# Fitting a minibinder to an extradiol dioxygenase

The surface that this minibinder covers on its target, an extradiol dioxygenase from the Terrabacteria group, is a patch of beta strands bordered by loops and helices. The strands present an aspartate, an arginine, a tyrosine and methionines, while the border is rich in leucine and proline. The 86-residue binder lies across it mainly with its second and third helices.

Target sequence: MTNQNAGSPTNKEDRLDTPGIPPMQLHHIGFKTAQFLEMREFYRAFLGVHPTLEVESMVGFYTFDLAHHRLVLFHDPTCTNQVPTGPGMHHVAFNYTLDDLMRAYQRLKHKGLLPDMVMNHGPNTSFYYRDPDNNALELQVDNYGPDLRKGLEAMRALQTHSNPLEALGVLVNPETFLKAWQEGATLTELHERSYAGEFVEGAPSLPIGRAAEEPTGDTSASKGE

Starting binder sequence: GGIMDNEEDYNEVKAKVSDIFPSIADIFVPAFYLLYTKDKPAALDVMEYIFKYMIKMLPVRYNEEKAKEKRKVLEELLRKVREEKK

Predicted complex (target, then binder):
Amino acid sequence: MTNQNAGSPTNKEDRLDTPGIPPMQLHHIGFKTAQFLEMREFYRAFLGVHPTLEVESMVGFYTFDLAHHRLVLFHDPTCTNQVPTGPGMHHVAFNYTLDDLMRAYQRLKHKGLLPDMVMNHGPNTSFYYRDPDNNALELQVDNYGPDLRKGLEAMRALQTHSNPLEALGVLVNPETFLKAWQEGATLTELHERSYAGEFVEGAPSLPIGRAAEEPTGDTSASKGE
Amino acid sequence: GGIMDNEEDYNEVKAKVSDIFPSIADIFVPAFYLLYTKDKPAALDVMEYIFKYMIKMLPVRYNEEKAKEKRKVLEELLRKVREEKK
């Protein structure tokens, strides 16, 4: 109940600057789109959603679990492409177990859907994708498992980095990451090996000082790795 | 001129990176620009690292023909970074 009763500051509950009541969870996301059918087929392939209600091709409600919907697509043929520099939602993230994330990556790759960045942020490892409307989507695993307290502690520890780019984490080549998983690496091992630089050529973290991170005379691009 | 001396340079880098890997552009290019004004040597090191990663990721995301075209763009960006580091 929102109480804006008297305009007097004597009731702290009534002031806009007091903390709100937290929700239980993020429940679902809605997109509007001029390409409803392409978006629907994309999300069926991407998230394995199925319809719970479709009103022709005007609006569709979809889920991947027992919720009445997790995704809604609103068909608006007047939509234009997103403005790349405008404000808006940056991305949406979907949580996976390690095994399901690896299976999803492989399945999507077989269908020609490939990530455009893979990164271990510390608390989580993220595979970034784009939908047909160029919305940024993230498939992720919590590196510390279902105990969210450990991931939260890891997130808060990032605040102590003197270089904010170090707080973003380490880049990952998804193919070498996948290979390690196929060979039996655990989530903890993959996380540790990411920060050791095993899944990226060169240093395990973003370089801060030039001398410490300069390659030994090699200025060519990759040699096919 | 430097690779990110002004907003026009920033917008050019962002457009080129976004055309190839939009998630990298969304996360890292603004960070490059902010760091470049405070610690240019560090910014150049990070740009070199990211552009090299992008080159490695081209075969993961693109077919051979498209990867070849986009490699040229990334190699030119990398060349500019390396020249400025001298």
């Amino acid at each position: 109940m929102t109480n804006q009763n008297a305009g007097s500051p004597t009731n702290k509950e009534d002031r806009l600057d007091t903390p709100g009541i937290p929700p239980m969870q993020l429940h679902h996301i809605g997109f509007k789109t001029a390409q409803f059918l392409e978006m629907r087929e994309f999300y069926r392939a991407f998230l394995g959603v199925h319809p719970t209600l479709e009103v022709e091709s005007m609006v569709g409600f979809y889920t991947f679990d027992l919720a009445h919907h997790r995704l809604v697509l609103f068909h608006d043929p007047t939509c234009t492409n997103q403005v790349p520099t405008g404000p808006g939602m940056h991305h949406v993230a979907f949580n996976y177990t390690l095994d399901d994330l690896m299976r999803a990556y492989q399945r999507l790759k077989h269908k020609g859907l490939l990530p455009d960045m893979v990164m271990n942020h510390g608390p989580n490892t993220s595979f970034y994708y784009r939908d047909p409307d160029n919305n940024a989507l993230e498939l992720q695993v919590d590196n510390y498992g279902p105990d969210l307290r450990k991931g939260l502690e890891a997130m808060r520890a990032l605040q102590t980095h003197s270089n904010p780019l170090e707080a973003l984490g380490v880049l990952v080549n998804p193919e070498t990451f996948l290979k390690a998983w196929q060979e039996g690496a655990t989530l903890t091992e993959l996380h540790e090996r990411s920060y050791a630089g095993e899944f990226v050529e060169g240093a395990p973290s973003l370089p801060i000082g030039r001398a410490a991170e300069e390659p030994t005379g090699d200025t060519s691009a990759s040699k096919g790795e | 001129g430097g690779i990110m001396d002004n907003e026009e340079d920033y917008n050019e880098v962002k457009a080129k990176v976004s055309d190839i890997f939009p998630s990298i552009a969304d996360i890292f290019v603004p960070a490059f620009y902010l760091l470049y004004t405070k610690d240019k040597p560090a910014a150049l090191d990070v740009m070199e690292y990211i552009f090299k990663y992008m080159i490695k990721m081209l075969p993961v995301r693109y077919n051979e023909e498209k990867a070849k075209e986009k490699r040229k763009v990334l190699e030119e960006l990398l060349r500019k970074v390396r020249e400025e580091k001298k």

All structures and binding effects described here are computed predictions, not measurements. Each step makes one or two replacements in the parent sequence, meaning the best design so far, and is compared with it.

Step 1. Y49V, in helix 3, leaves predicted binding about the same. The tyrosine rests against target loop residues L171, L206 and P207, and the smaller valine keeps L206 and P207 while giving up L171. An aromatic ring seems dispensable here, but with no gain the parent sequence stays as it is.

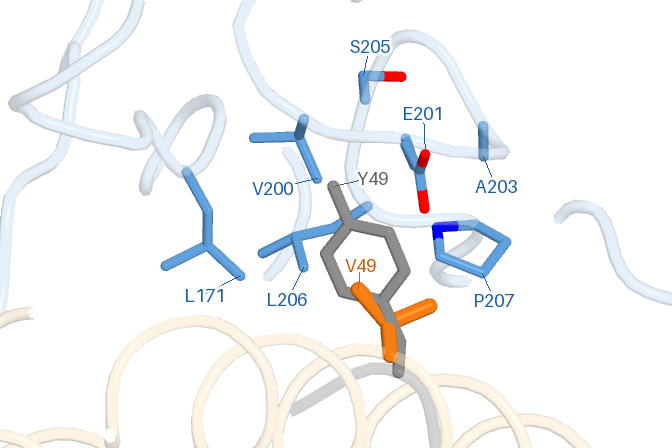
Y49V near target L171, L206 and P207, with the old side chain in gray, the new one in orange and target residues in blue. The close-ups each come from a single predicted structure, whose polar contacts are dashed; a bond that most other predictions lack is treated as absent in the text.

Step 2. P22E with K85M is less likely to bind, by the model, and is dropped. Binder P22, in helix 2, lies against target D116 and R130 and hydrogen-bonds to R130 through its backbone, while binder K85, in helix 4, has no lasting target contact. The variant cannot be placed reliably on the target, so its contacts are unknown. Location makes P22E the likelier cause, though the pair does not prove it.

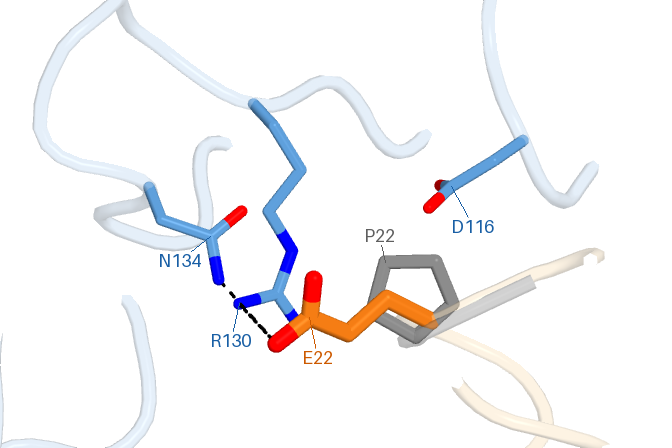
P22E beside target D116, R130 and N134.

Step 3. Together, S23H and V46W are predicted to bind more weakly, so neither is kept. Binder S23, in helix 2, hydrogen-bonds to target D116 and R130. Histidine keeps the D116 bonds and touches more of the strands, but both it and binder P22 lose their bonds to R130. In helix 3, tryptophan extends the valine's contact with target L165 to E166 and the L206 to I208 loop. The extra bulk may disturb the polar fit, and either replacement could be responsible.

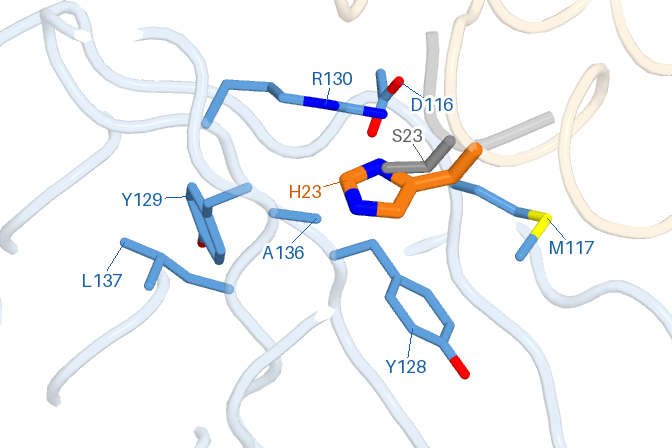
S23H among target D116, M117, Y128 and R130.

Step 4. I27S is level with the parent sequence by the score and is not carried forward. This helix 2 isoleucine touches target M117 and Y128, whereas serine reaches only M117. Elsewhere, binder Y49 trades its contact with target P207 for a hydrogen bond to the L171 backbone, which may offset the lost hydrophobic surface.

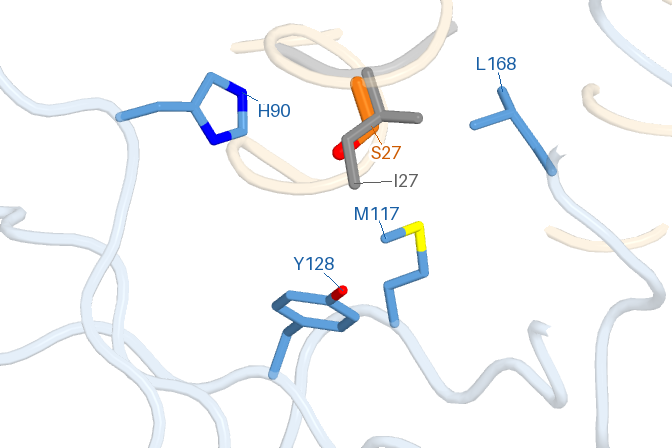
I27S with target H90, M117, Y128 and L168.

Step 5. The pair F28V and I50V is predicted to bind more tightly and enters the parent sequence. Binder F28, in helix 2, presses on target M117, M119 and L168, and binder I50, in helix 3, on target L171. The valines only graze those residues. Meanwhile, binder I27 gains target H90 and binder L35 gains target N163, although binder Y49 loses P207. Smaller side chains may let the helices settle differently, but neither replacement can be credited alone.

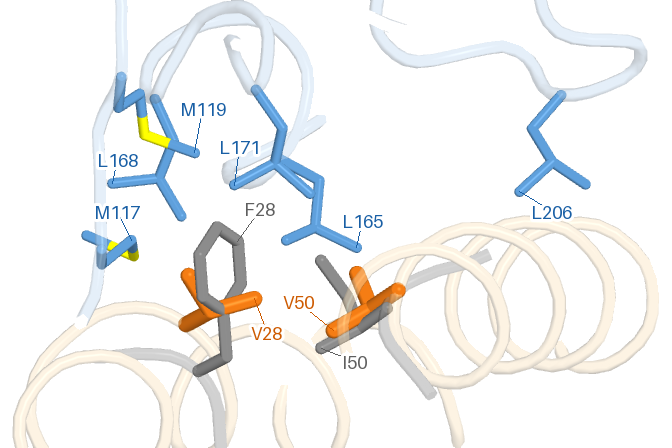
F28V and I50V facing target M117, M119, L168 and L171.

Step 6. I24T with A31W makes no real difference to predicted binding, and the parent sequence stands. Both sit in helix 2. Threonine preserves the isoleucine's contact with target M117, while tryptophan exchanges the alanine's L165 contact for P164, A167 and L168. Binder V28 gains target L168, but binder L35 and V46 lose N163 and P207 respectively, so gains and losses plausibly cancel.

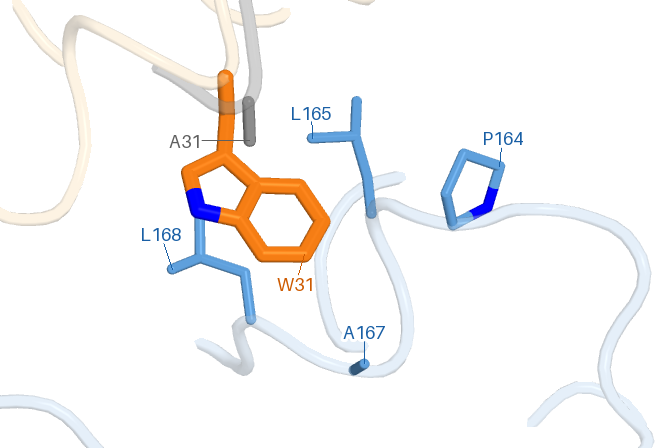
A31W next to target P164, L165, A167 and L168.

Step 7. S23F is far less likely to bind, by the model, and serine stays. The ring spreads over target H90, D116, M117, Y128 and A136, but the serine's side-chain and backbone hydrogen bonds to D116 both disappear. Neighboring binder P22 also comes away from target D116 and R130. Covering a charged aspartate with a ring that cannot hydrogen-bond to it probably costs much more than the added contact returns.

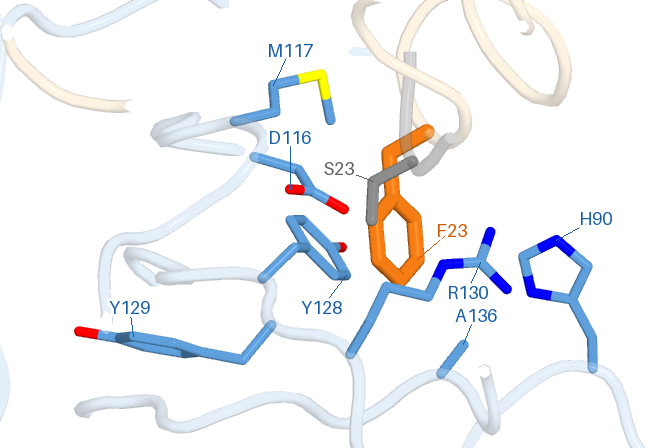
S23F among target H90, D116, M117, Y128 and A136.

Step 8. With K38N and R61M, the design is about as likely to bind as before, by the model, and neither is retained. Binder position 38, in helix 2, makes no consistent target contact in either form. Binder R61, in helix 3, hydrogen-bonds to the target L114 backbone and touches D116, while methionine leans on P115 and P174 instead. Nonpolar contact with these prolines may stand in for the polar one.

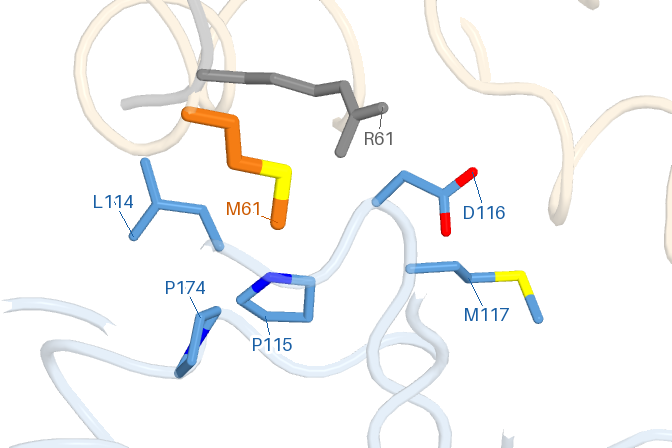
R61M near target L114, P115, D116 and P174.

Step 9. F32L with K56N is superior by the score, and both join the parent sequence. In helix 2, leucine sits against target L165, which the phenylalanine only brushes, and binder I27 picks up target L168. In helix 3, asparagine replaces the lysine's salt bridge to target E201 with a hydrogen bond. A closer hydrophobic fit against the target helix is a reasonable explanation, but the two replacements are not tested separately.

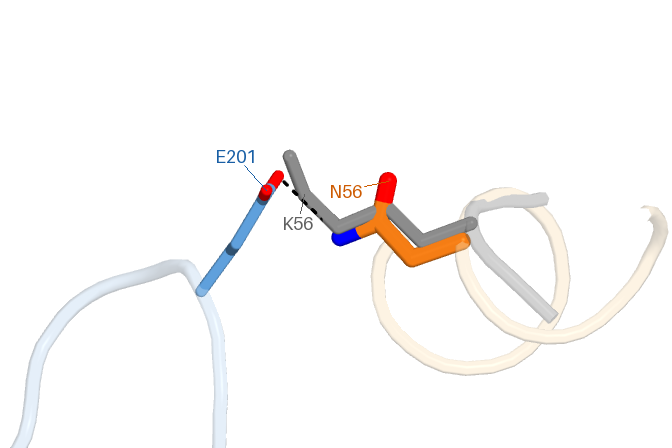
K56N beside target E201.

Step 10. V60W is predicted to bind more tightly and is carried forward. The helix 3 valine scarcely reaches target Y105, L114, P174 and E175. Tryptophan lies against all of them and P115, and hydrogen-bonds to Y105 and E175. Binder R61 gains a bond to the target P115 backbone, while binder Y53 and N56 lose theirs to V118 and E201. The indole probably suits this underfilled site because it combines a broad nonpolar face with a polar NH.

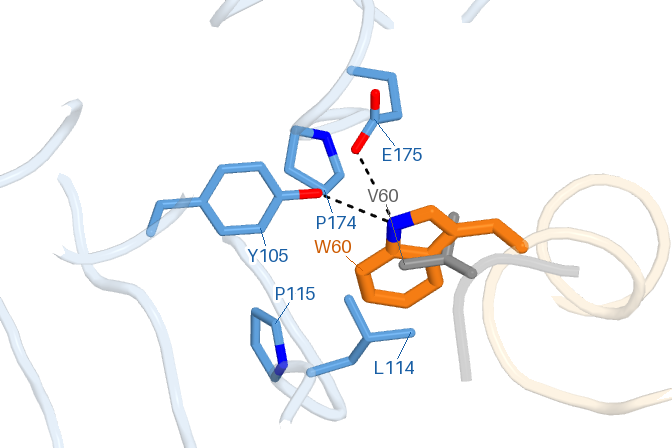
V60W among target Y105, L114, P115, P174 and E175.

Step 11. P22N is inferior by the score, so proline remains. Contact shifts from target D116 with proline to R130 with asparagine. Proline also restricts the backbone and often suits the start of a helix, so it may hold binder S23 in place. That inference fits the glutamate variant in step 2 as well.

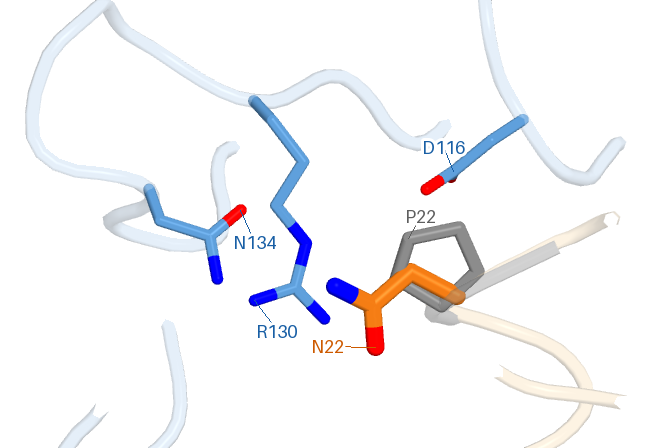
P22N beside target D116, R130 and N134.

Step 12. Combining F21H and S23R gives much weaker predicted binding, and both are discarded. In the loop before helix 2, histidine retains little of the phenylalanine's contact with target D116. Arginine loses the serine's hydrogen bonds to D116, bonds to target H90 instead, and brings its positive charge close to target R130. A new salt bridge from binder R61 to D116 does not rescue the design. The resemblance to step 7 points toward S23R, although F21H may contribute.

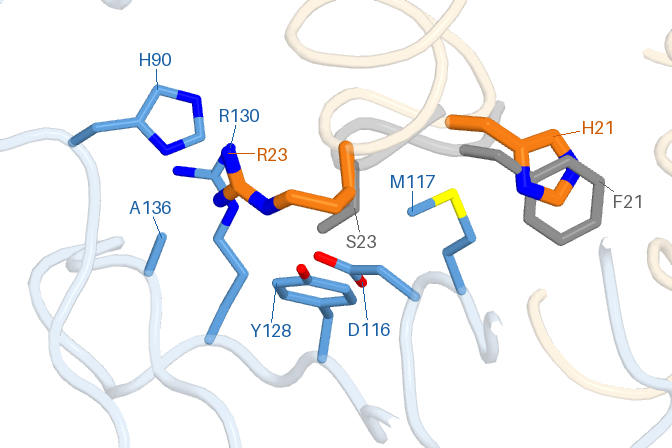
S23R and F21H with target H90, D116, Y128 and R130.

Step 13. K52N leaves the score essentially unchanged and is not adopted. Neither side chain at this helix 3 position holds a steady contact with the target, which fits the outcome. Binder W60 loses its packing against target Y105 at no evident cost.

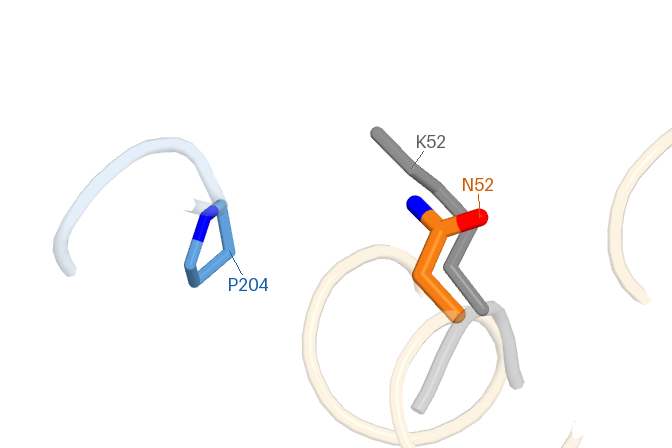
K52N with target P204.

Step 14. By the model, F21R is less likely to bind, and phenylalanine is kept. Arginine still touches target D116 and even adds a hydrogen bond to its backbone. Along helix 3, however, binder M57 and W60 lose packing against target P174 and Y105, and binder R61 loses its bond to the L114 backbone. A locally attractive replacement may therefore unsettle another part of the interface.

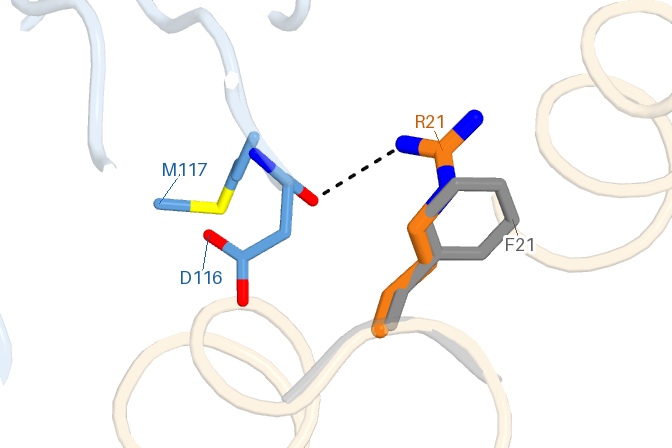
F21R next to target D116 and M117.

Step 15. S23T with V46K is predicted to bind about as tightly as the parent sequence, which stays unchanged. Threonine preserves the serine's hydrogen bonds to target D116 and adds one to R130, consistent with a small hydroxyl side chain suiting this spot. Lysine keeps the valine's contact with target L165 but lets go of P207 and I208.

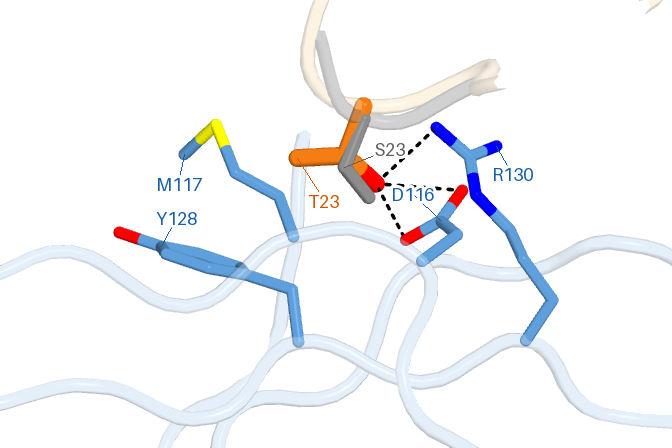
S23T among target D116, M117, Y128 and R130.

The best design in the series is the one from step 10, carrying F28V, F32L, I50V, K56N and V60W. It is far superior to the start by the score, and its interface is predicted with confidence.

Final binder sequence: GGIMDNEEDYNEVKAKVSDIFPSIADIVVPALYLLYTKDKPAALDVMEYVFKYMINMLPWRYNEEKAKEKRKVLEELLRKVREEKK

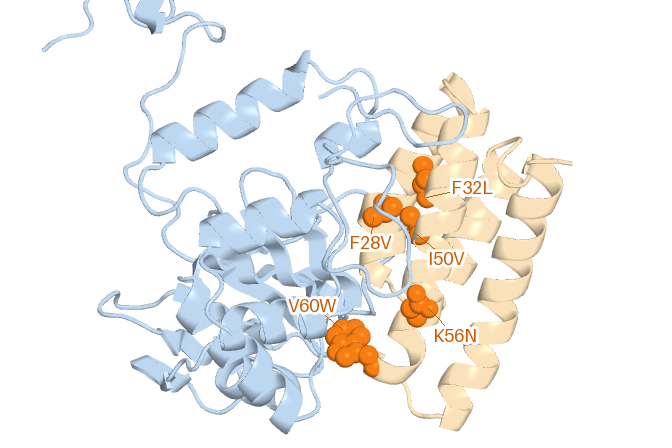
The final complex, with the target in pale blue, the binder in pale orange and side chains that differ from the start as orange spheres.

What does this target want from a binder? The predictions favor a close polar fit around target D116, with serine or threonine at binder position 23, preceded by F21 and P22. Nearby, binder D26 forms a salt bridge with target R130, though no step tests it. Along the rest of helix 2, binder I24, I27, A31, L32, L34 and L35 supply small to medium hydrophobic side chains for target M117, Y128 and the stretch from N163 to L168. Valines at binder positions 28 and 50 are favored as a pair, as is L32 with N56.

On helix 3, the predictions favor tryptophan at position 60, the only replacement shown to help on its own, set among target Y105, L114, P174 and E175. Binder V46, Y49, Y53, M57 and R61 complete that side of the interface, with some latitude at 46, 49 and 61. The things to avoid are bulky or positively charged side chains at binder position 23, arginine at 21, and loss of the proline at 22. Above all, the predictions favor keeping the hydrogen bonds to target D116 over adding contact around it.